# Mutating a minibinder against phage major tail protein TP901-1

Target, phage major tail protein TP901-1 from an uncultured Caudovirales phage: MPTFVHGKSTDFSIDDTAGTPRNISNTLTSVDFPSTIDTAETTAFGASAKSYIVGLEDATFSVSGIWDATVDGYITGGAEPASRSFIYGPAGSTASNIKYTGECIVTSFSISNPVGDVVTFSLDLQVTGAVTRTTY

Starting minibinder, 91 residues: SNFLEAFKSSFSNKAIQRVFKDALEEIIKAYKKKSFKDVAELGDVEVVSKKTGAKVKVKDGVFTIKYKLMQVEFSPENADALLEMLKEMLQ

A model of the two together, with the target as the first chain:
Amino acid sequence: MPTFVHGKSTDFSIDDTAGTPRNISNTLTSVDFPSTIDTAETTAFGASAKSYIVGLEDATFSVSGIWDATVDGYITGGAEPASRSFIYGPAGSTASNIKYTGECIVTSFSISNPVGDVVTFSLDLQVTGAVTRTTY
Amino acid sequence: SNFLEAFKSSFSNKAIQRVFKDALEEIIKAYKKKSFKDVAELGDVEVVSKKTGAKVKVKDGVFTIKYKLMQVEFSPENADALLEMLKEMLQ
């Protein structure tokens, strides 16, 4: 079971099916923010994070972790909304840390247990509309 | 067990559960095997359900069912347990 082991950990929140923001970071093992956005941040030193890209369909998240019944209820426990708000803190949610916020659409949900020990889940998200870069 | 609990929670809709049940039955029937282990021993194989369009794939001995935006990956042993559970639940 993954646990936090040092002072900085990725923070990720997403709306549940009722539109309530839920922090799911404790179950996650990976949050990948799309290579298009990640590449722009690496080469443009955060310039793309300050620019609002309306209708940018290249921005996605790949989120995975250990399956947990409470988090599963947030993702699958009701009718899928038209979009979900997200908050992504790559360095954690301490005040003044960078966060990315926006709206997303679930494009894939998976559970996996190929070898019998731990059930994992993964969630693919398509960002819709602008991504706002600010701070906690 | 843990996989079956996760499946029931994540895929609680009966119509969806029937899609998964039918997909499991179709790959067994398509290759005329008695068990999912025997299907997995054929190597990398794939069936697309004529009823639903669900895709059942075996790669490296691991089963995957994909239907719409949902995907489930599991072992042959879990495939047997899953089918048995779905038969019971959908009576």

The site centres on a target strand running from Thr107 to Asn113. Binder Leu69, Gln71 and Glu73 pair with it through backbone hydrogen bonds to Phe109, Ile111 and Asn113. At the far end, binder Asn78 hydrogen-bonds to target Asn113, and binder Val62 rests against target Pro114. Alongside the strand, the binder's first helix meets target Trp67, Asp72 and Val119.

All structures and effects on binding described here come from a prediction model, not from experiments. Each mutant is made from, and compared with, the parent sequence, meaning the best design so far. Mutations are always in the binder.

## Mutant 1: p.Ala6Phe and p.Ser75Gln

Together, p.Ala6Phe and p.Ser75Gln are predicted to diminish binding sharply. In the parent, helical Ala6 sits against target Trp67 and Val119, while loop residue Ser75 only grazes target Asn113 and Pro114. The mutant cannot be placed reliably on the target. A phenyl ring may overfill the space of a methyl group, though the two effects are not separated. Both mutations are dropped.

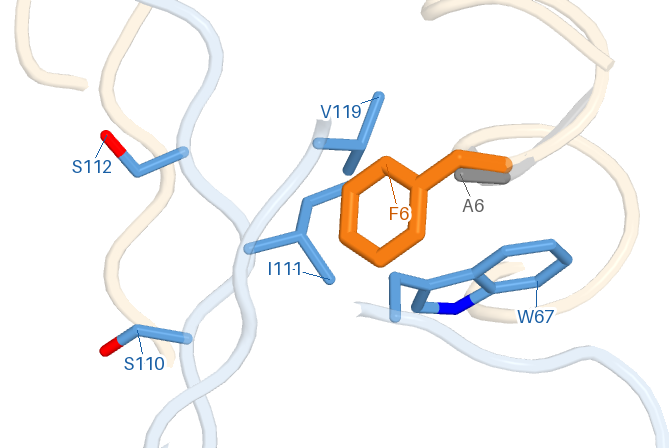
Close-up of p.Ala6Phe laid onto the parent's pose, with the old side chain gray, the new one orange, and target residues including Trp67, Ile111 and Val119 blue. Throughout, dashed lines are the polar contacts of just the one model drawn; the description keeps to bonds found in a majority of the models.

## Mutant 2: p.Phe3Tyr and p.Phe7Trp

With p.Phe3Tyr and p.Phe7Trp, the design is expected to be a much weaker binder. Both positions lie in the first helix, where Phe3 leans on target Asn113 and Phe7 brushes target Ile111. No dependable complex emerges, so keeping both residues aromatic is evidently not enough. The parent sequence stands.

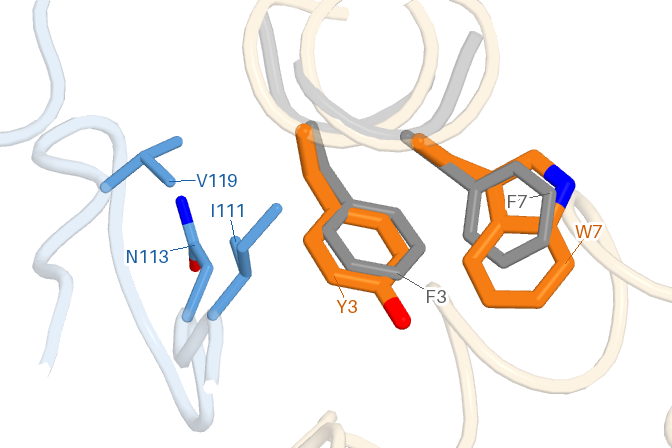
Mutations p.Phe3Tyr and p.Phe7Trp beside target Ile111, Asn113 and Val119.

## Mutant 3: p.Ser10Met

By the model, p.Ser10Met makes the design far less likely to bind. Binder Ser10 hydrogen-bonds to target Trp67 and Asp72 and touches Phe109, whereas the mutant has no well-defined binding mode. Methionine is longer and lacks a hydroxyl, so it probably both crowds this spot and removes its polar bonds. Serine stays.

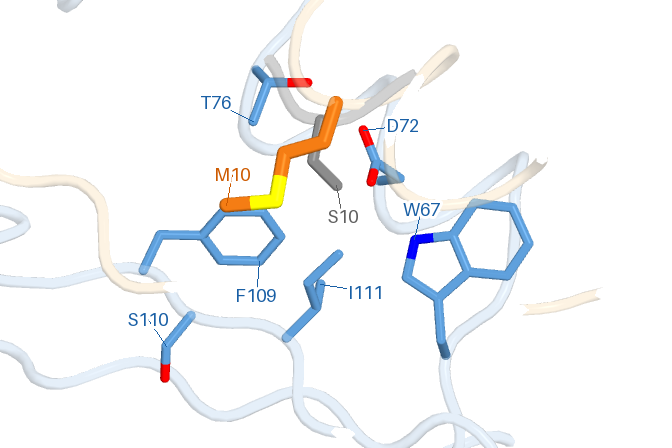
Mutation p.Ser10Met among target Trp67, Asp72, Thr76 and Phe109.

## Mutant 4: p.Phe7Asp and p.Val72Leu

The modelled interface deteriorates severely with p.Phe7Asp and p.Val72Leu. Target Ile111 normally meets Val72 of the binder's fourth strand and, marginally, binder Phe7. The mutant's position is too uncertain to assign contacts. A carboxylate in these nonpolar surroundings is a plausible cause, but the larger leucine may contribute. Neither is kept.

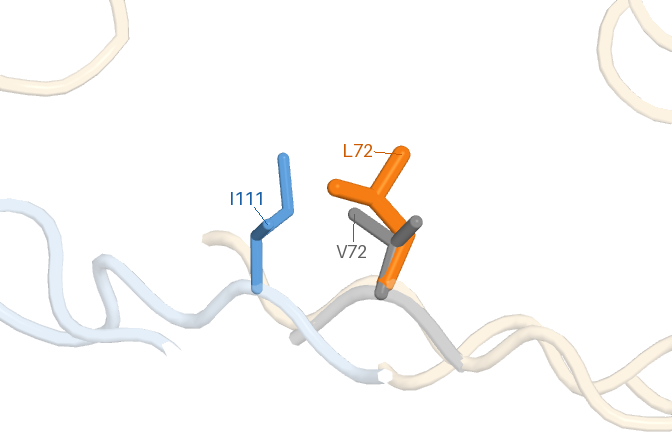
Mutation p.Val72Leu, overlaid on the parent's pose, next to target Ile111.

## Mutant 5: p.Ala6Thr and p.Ser9Arg

Combining p.Ala6Thr with p.Ser9Arg is expected to reduce affinity greatly. Binder Ala6 and Ser9 both lie against target Trp67, and Ser9 hydrogen-bonds to target Asp72. Arginine could in principle form a salt bridge there, yet the model finds no convincing arrangement. The helix may need small residues to approach closely. The pair is discarded.

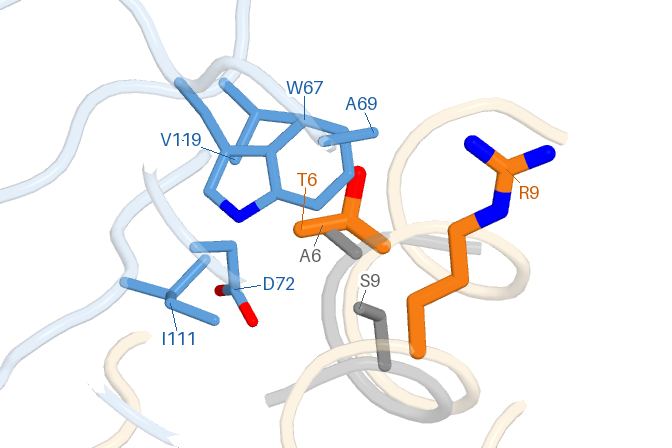
Mutations p.Ala6Thr and p.Ser9Arg near target Trp67, Asp72 and Val119.

## Mutant 6: p.Ala6Lys

On its own, p.Ala6Lys is predicted to diminish binding steeply. The alanine's fit against target Trp67 and Val119 gives way to an uncertain complex. This isolates position 6 and suggests limited room, a reading consistent with the phenylalanine and threonine mutants too. Alanine is retained.

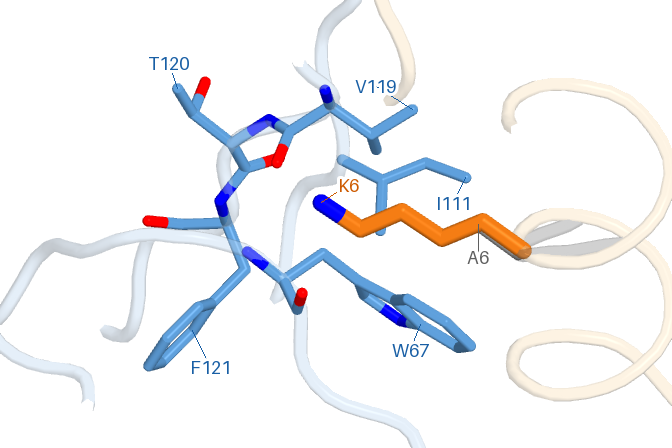
Mutation p.Ala6Lys, superimposed on the parent's pose, with target Trp67, Ile111, Val119 and Phe121.

## Mutant 7: p.Phe7Val and p.Gln71Trp

The mutant carrying p.Phe7Val and p.Gln71Trp is expected to be a weaker binder. Binder Val7 skims target Ile111 as phenylalanine does. Binder Trp71 keeps the backbone bonds to target Phe109 and Ile111 and the contact with Ser110. These unchanged contacts do not explain the decline, and the parent sequence remains.

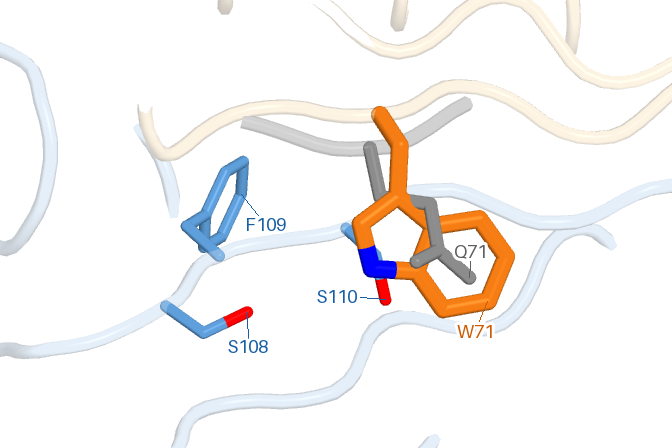
Mutation p.Gln71Trp opposite target Ser108, Phe109 and Ser110.

## Mutant 8: p.Phe11Leu and p.Phe74Tyr

After p.Phe11Leu and p.Phe74Tyr, the model rates the design much less likely to bind. Binder Phe11, just past the first helix, covers target Phe109 and Ile111, while binder Phe74 hardly reaches target Asn113 and Pro114. No trustworthy placement results. Leucine may cover the hydrophobic patch less well, or the added hydroxyl may disturb the binder's packing. Neither mutation goes forward.

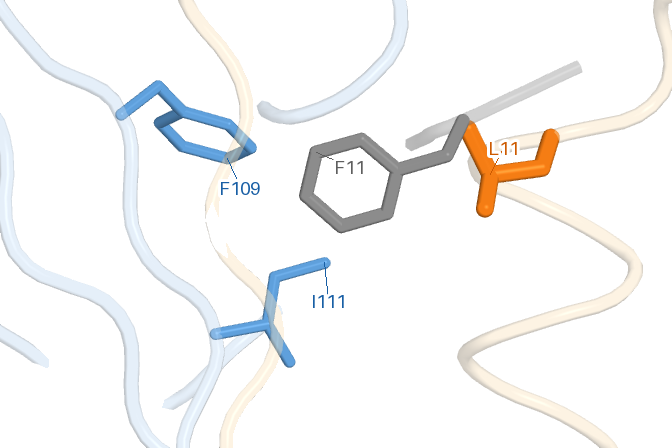
Mutation p.Phe11Leu with target Phe109 and Ile111.

## Mutant 9: p.Leu69Phe and p.Gln71Lys

With p.Leu69Phe and p.Gln71Lys, the modelled interface improves. Binder loop residue 69 trades its contact with target Thr107 for Val106 and Phe109, keeping its backbone bond to Phe109. Binder Lys71 preserves the strand pairing and the contact with target Ser110. Elsewhere, binder Ser10 gains a backbone hydrogen bond to target Asp72, and binder Glu73 loses touch with target Pro114.

Aromatic packing against target Phe109 is a reasonable explanation, but neither mutation is tested alone. Both enter the parent sequence.

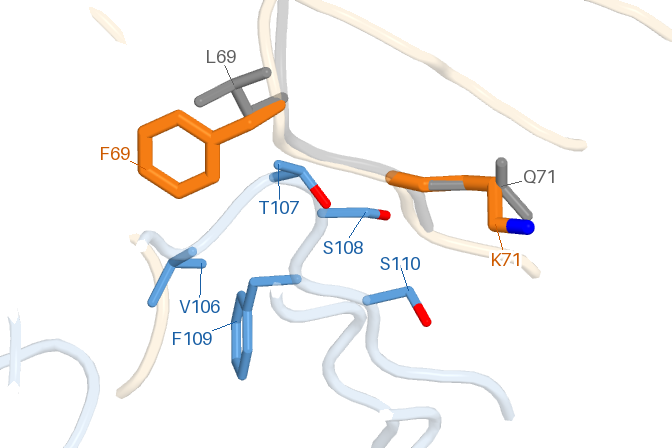
Mutations p.Leu69Phe and p.Gln71Lys along target Val106 to Ser110.

## Mutant 10: p.Asn2Met and p.Val72Met

Introducing p.Asn2Met and p.Val72Met is expected to reduce affinity substantially. In the current parent, Asn2 makes only glancing contact with target Asp117 and Val119, and Val72 sits against target Ile111. The mutant's docking is unresolved. Losing a compact, strand-favoring valine could be responsible, although the change at position 2 cannot be excluded. Both are set aside.

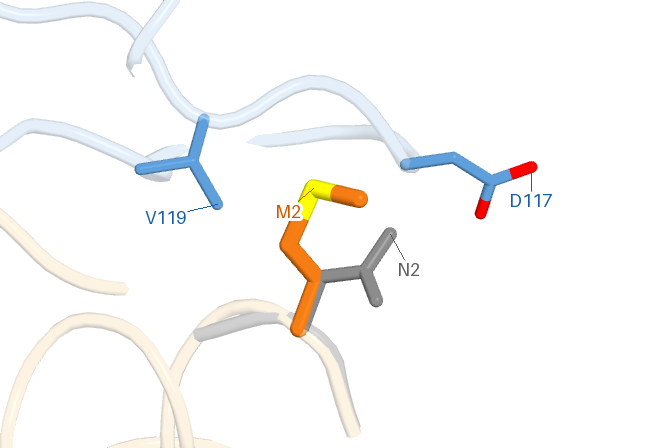
Mutation p.Asn2Met near target Asp117 and Val119.

## Mutant 11: p.Glu73Ile

The single mutation p.Glu73Ile is predicted to boost binding greatly. Binder Ile73 keeps the backbone bonds to target Ile111 and Asn113 and still lies against Ser112, but gives up glutamate's hydrogen bond to that serine. Binder Ala6 also loses its contact with target Val119.

No new contact accounts for the gain. Isoleucine is β-branched and favors strands, so it may steady the pairing segment, and it may spare the cost of partly burying a charge. It joins Phe69 and Lys71 in the parent sequence.

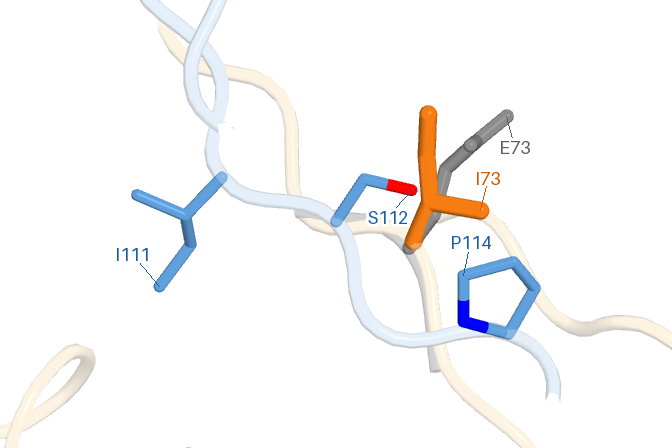
Mutation p.Glu73Ile beside target Ile111, Ser112 and Pro114.

## Mutant 12: p.Ser10Ile

A far weaker binder is expected from p.Ser10Ile. The parent's Ser10 hydrogen-bonds to target Asp72 through both backbone and side chain and touches target Phe109. With isoleucine, the model cannot settle on a complex. As with methionine, a larger nonpolar group seems ill suited beside the target's carboxylate. The mutation is rejected.

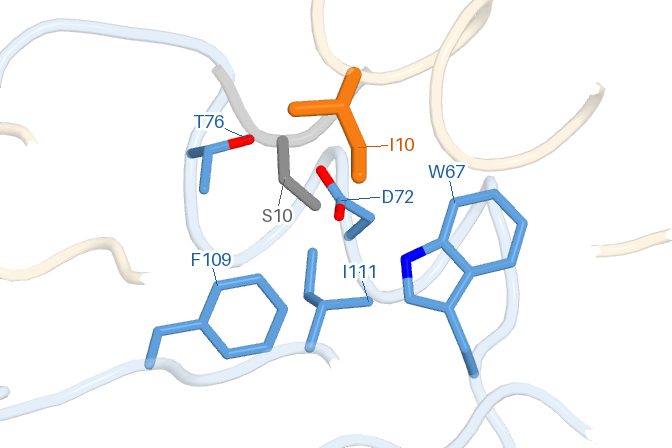
Mutation p.Ser10Ile among target Trp67, Asp72, Thr76 and Phe109.

## Mutant 13: p.Phe74Lys

Under p.Phe74Lys, the modelled interface deteriorates drastically. Binder Phe74 has only slight contact with target Asn113 and Pro114, yet the mutant lacks a credible bound position. Lost contacts hardly explain so large an effect. The ring may instead support the binder's fold, which would also fit the earlier tyrosine-containing mutant. Phenylalanine stays.

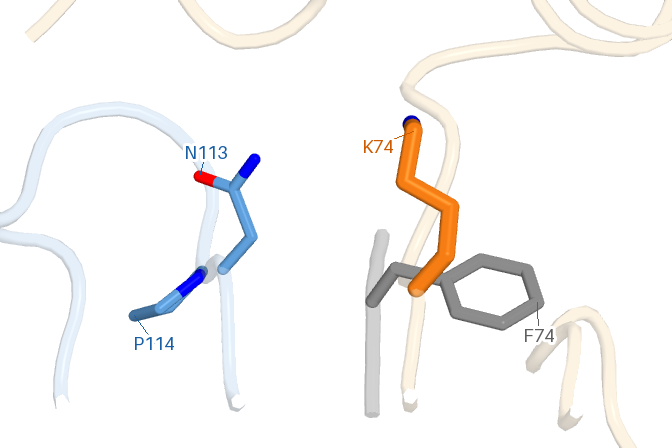
Mutation p.Phe74Lys with target Asn113 and Pro114.

## Mutant 14: p.Phe7Leu and p.Met70Leu

Pairing p.Phe7Leu with p.Met70Leu is predicted to diminish binding heavily. Binder Leu7 meets target Ile111 more fully than phenylalanine does, and binder Leu70 grazes target Ile111 as well as Phe109. Binder Phe69 also reaches target Glu80.

However, binder Ser9 loses its hydrogen bond to target Asp72, and binder Ser10 loses both its backbone bond to Asp72 and its contact with target Phe109. These losses appear to outweigh the added packing. The parent sequence is unchanged.

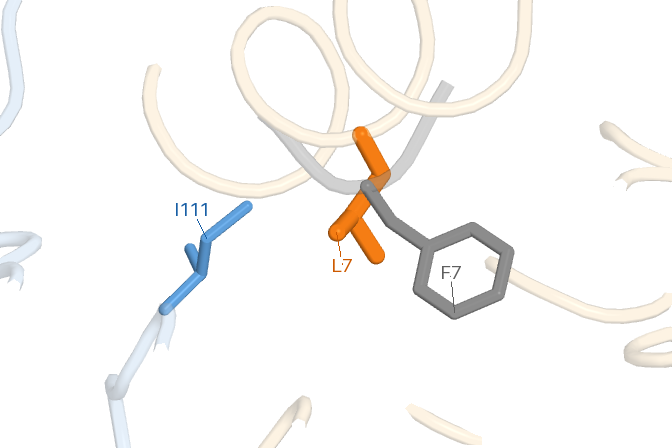
Mutation p.Phe7Leu in the double mutant, next to target Ile111.

## Mutant 15: p.Phe7Leu

Taken alone, p.Phe7Leu leaves the design far less likely to bind, by the model. The same exchange appears: added contact with target Ile111 and Glu80, but a looser hold by binder Ser9 and Ser10 on target Asp72 and Phe109. Leucine at position 7 is therefore sufficient for the decline. Binder Phe7 may set the helix where its serines can reach their partners, and it is kept.

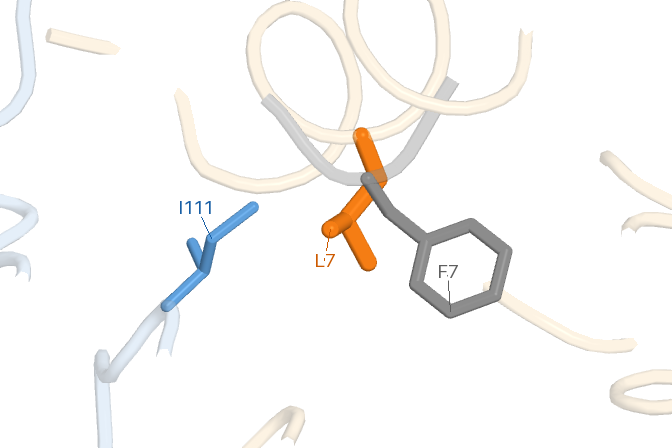
Mutation p.Phe7Leu alone, next to target Ile111.

## Mutant 16: p.Ser10Trp and p.Phe11Ile

Jointly, p.Ser10Trp and p.Phe11Ile are expected to reduce affinity severely. In the parent, Ser10 bonds to target Asp72 and Phe11 covers target Phe109 and Ile111, while the mutant yields no reliable geometry. A bulky indole at position 10 probably fits poorly, like the other enlargements there, but the share due to isoleucine is unknown. Neither is adopted.

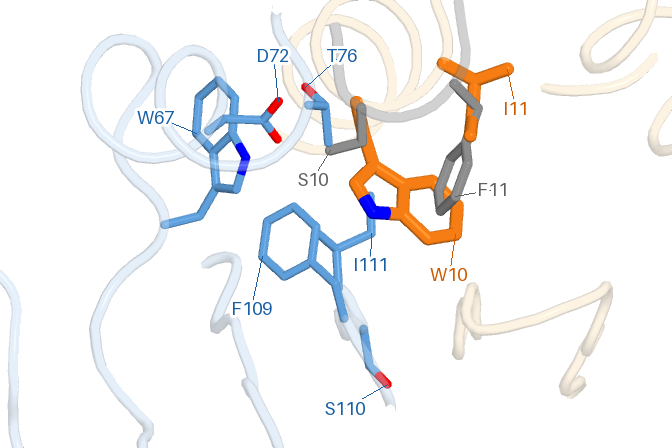
Mutations p.Ser10Trp and p.Phe11Ile with target Trp67, Asp72, Phe109 and Ile111.

## The resulting design and what the target wants

The best design carries p.Leu69Phe, p.Gln71Lys and p.Glu73Ile: SNFLEAFKSSFSNKAIQRVFKDALEEIIKAYKKKSFKDVAELGDVEVVSKKTGAKVKVKDGVFTIKYKFMKVIFSPENADALLEMLKEMLQ

It is expected to be a much stronger binder than the starting design, and its interface is predicted with confidence.

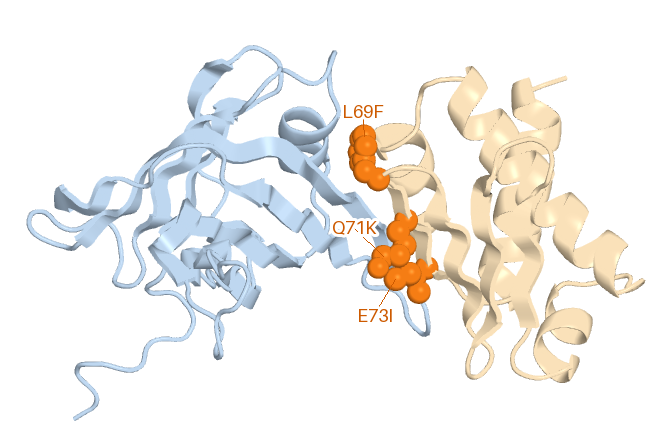
The whole final complex, with the target pale blue, the binder pale orange and the side chains that differ from the start as orange spheres.

The predictions favor a binder strand whose backbone pairs with target Phe109, Ile111 and Asn113. At binder position 73 they prefer uncharged, β-branched isoleucine to glutamate, even at the price of a hydrogen bond. Aromatic Phe69 and long, polar Lys71 in the binder are favored as a pair. Binder Val72 against target Ile111, binder Val62 against target Pro114, and binder Phe3 and Asn78 at target Asn113 complete this side, though none is tested alone.

In the binder's first helix, the predictions favor small side chains: Ala6 against target Trp67, and the hydroxyl-bearing Ser9 and Ser10 toward target Asp72. The evidence is most direct for positions 6 and 10. They also favor keeping binder Phe7 and Phe74, which scarcely meet the target and may hold the binder in shape. Binder Phe11 covers target Phe109 and Ile111, although it is varied only in double mutants.

By the model, the changes to avoid are larger residues at binder positions 6 and 10, loss of the phenyl ring at 7, a charge at 74, and extra hydrophobic contact that costs hydrogen bonds to target Asp72.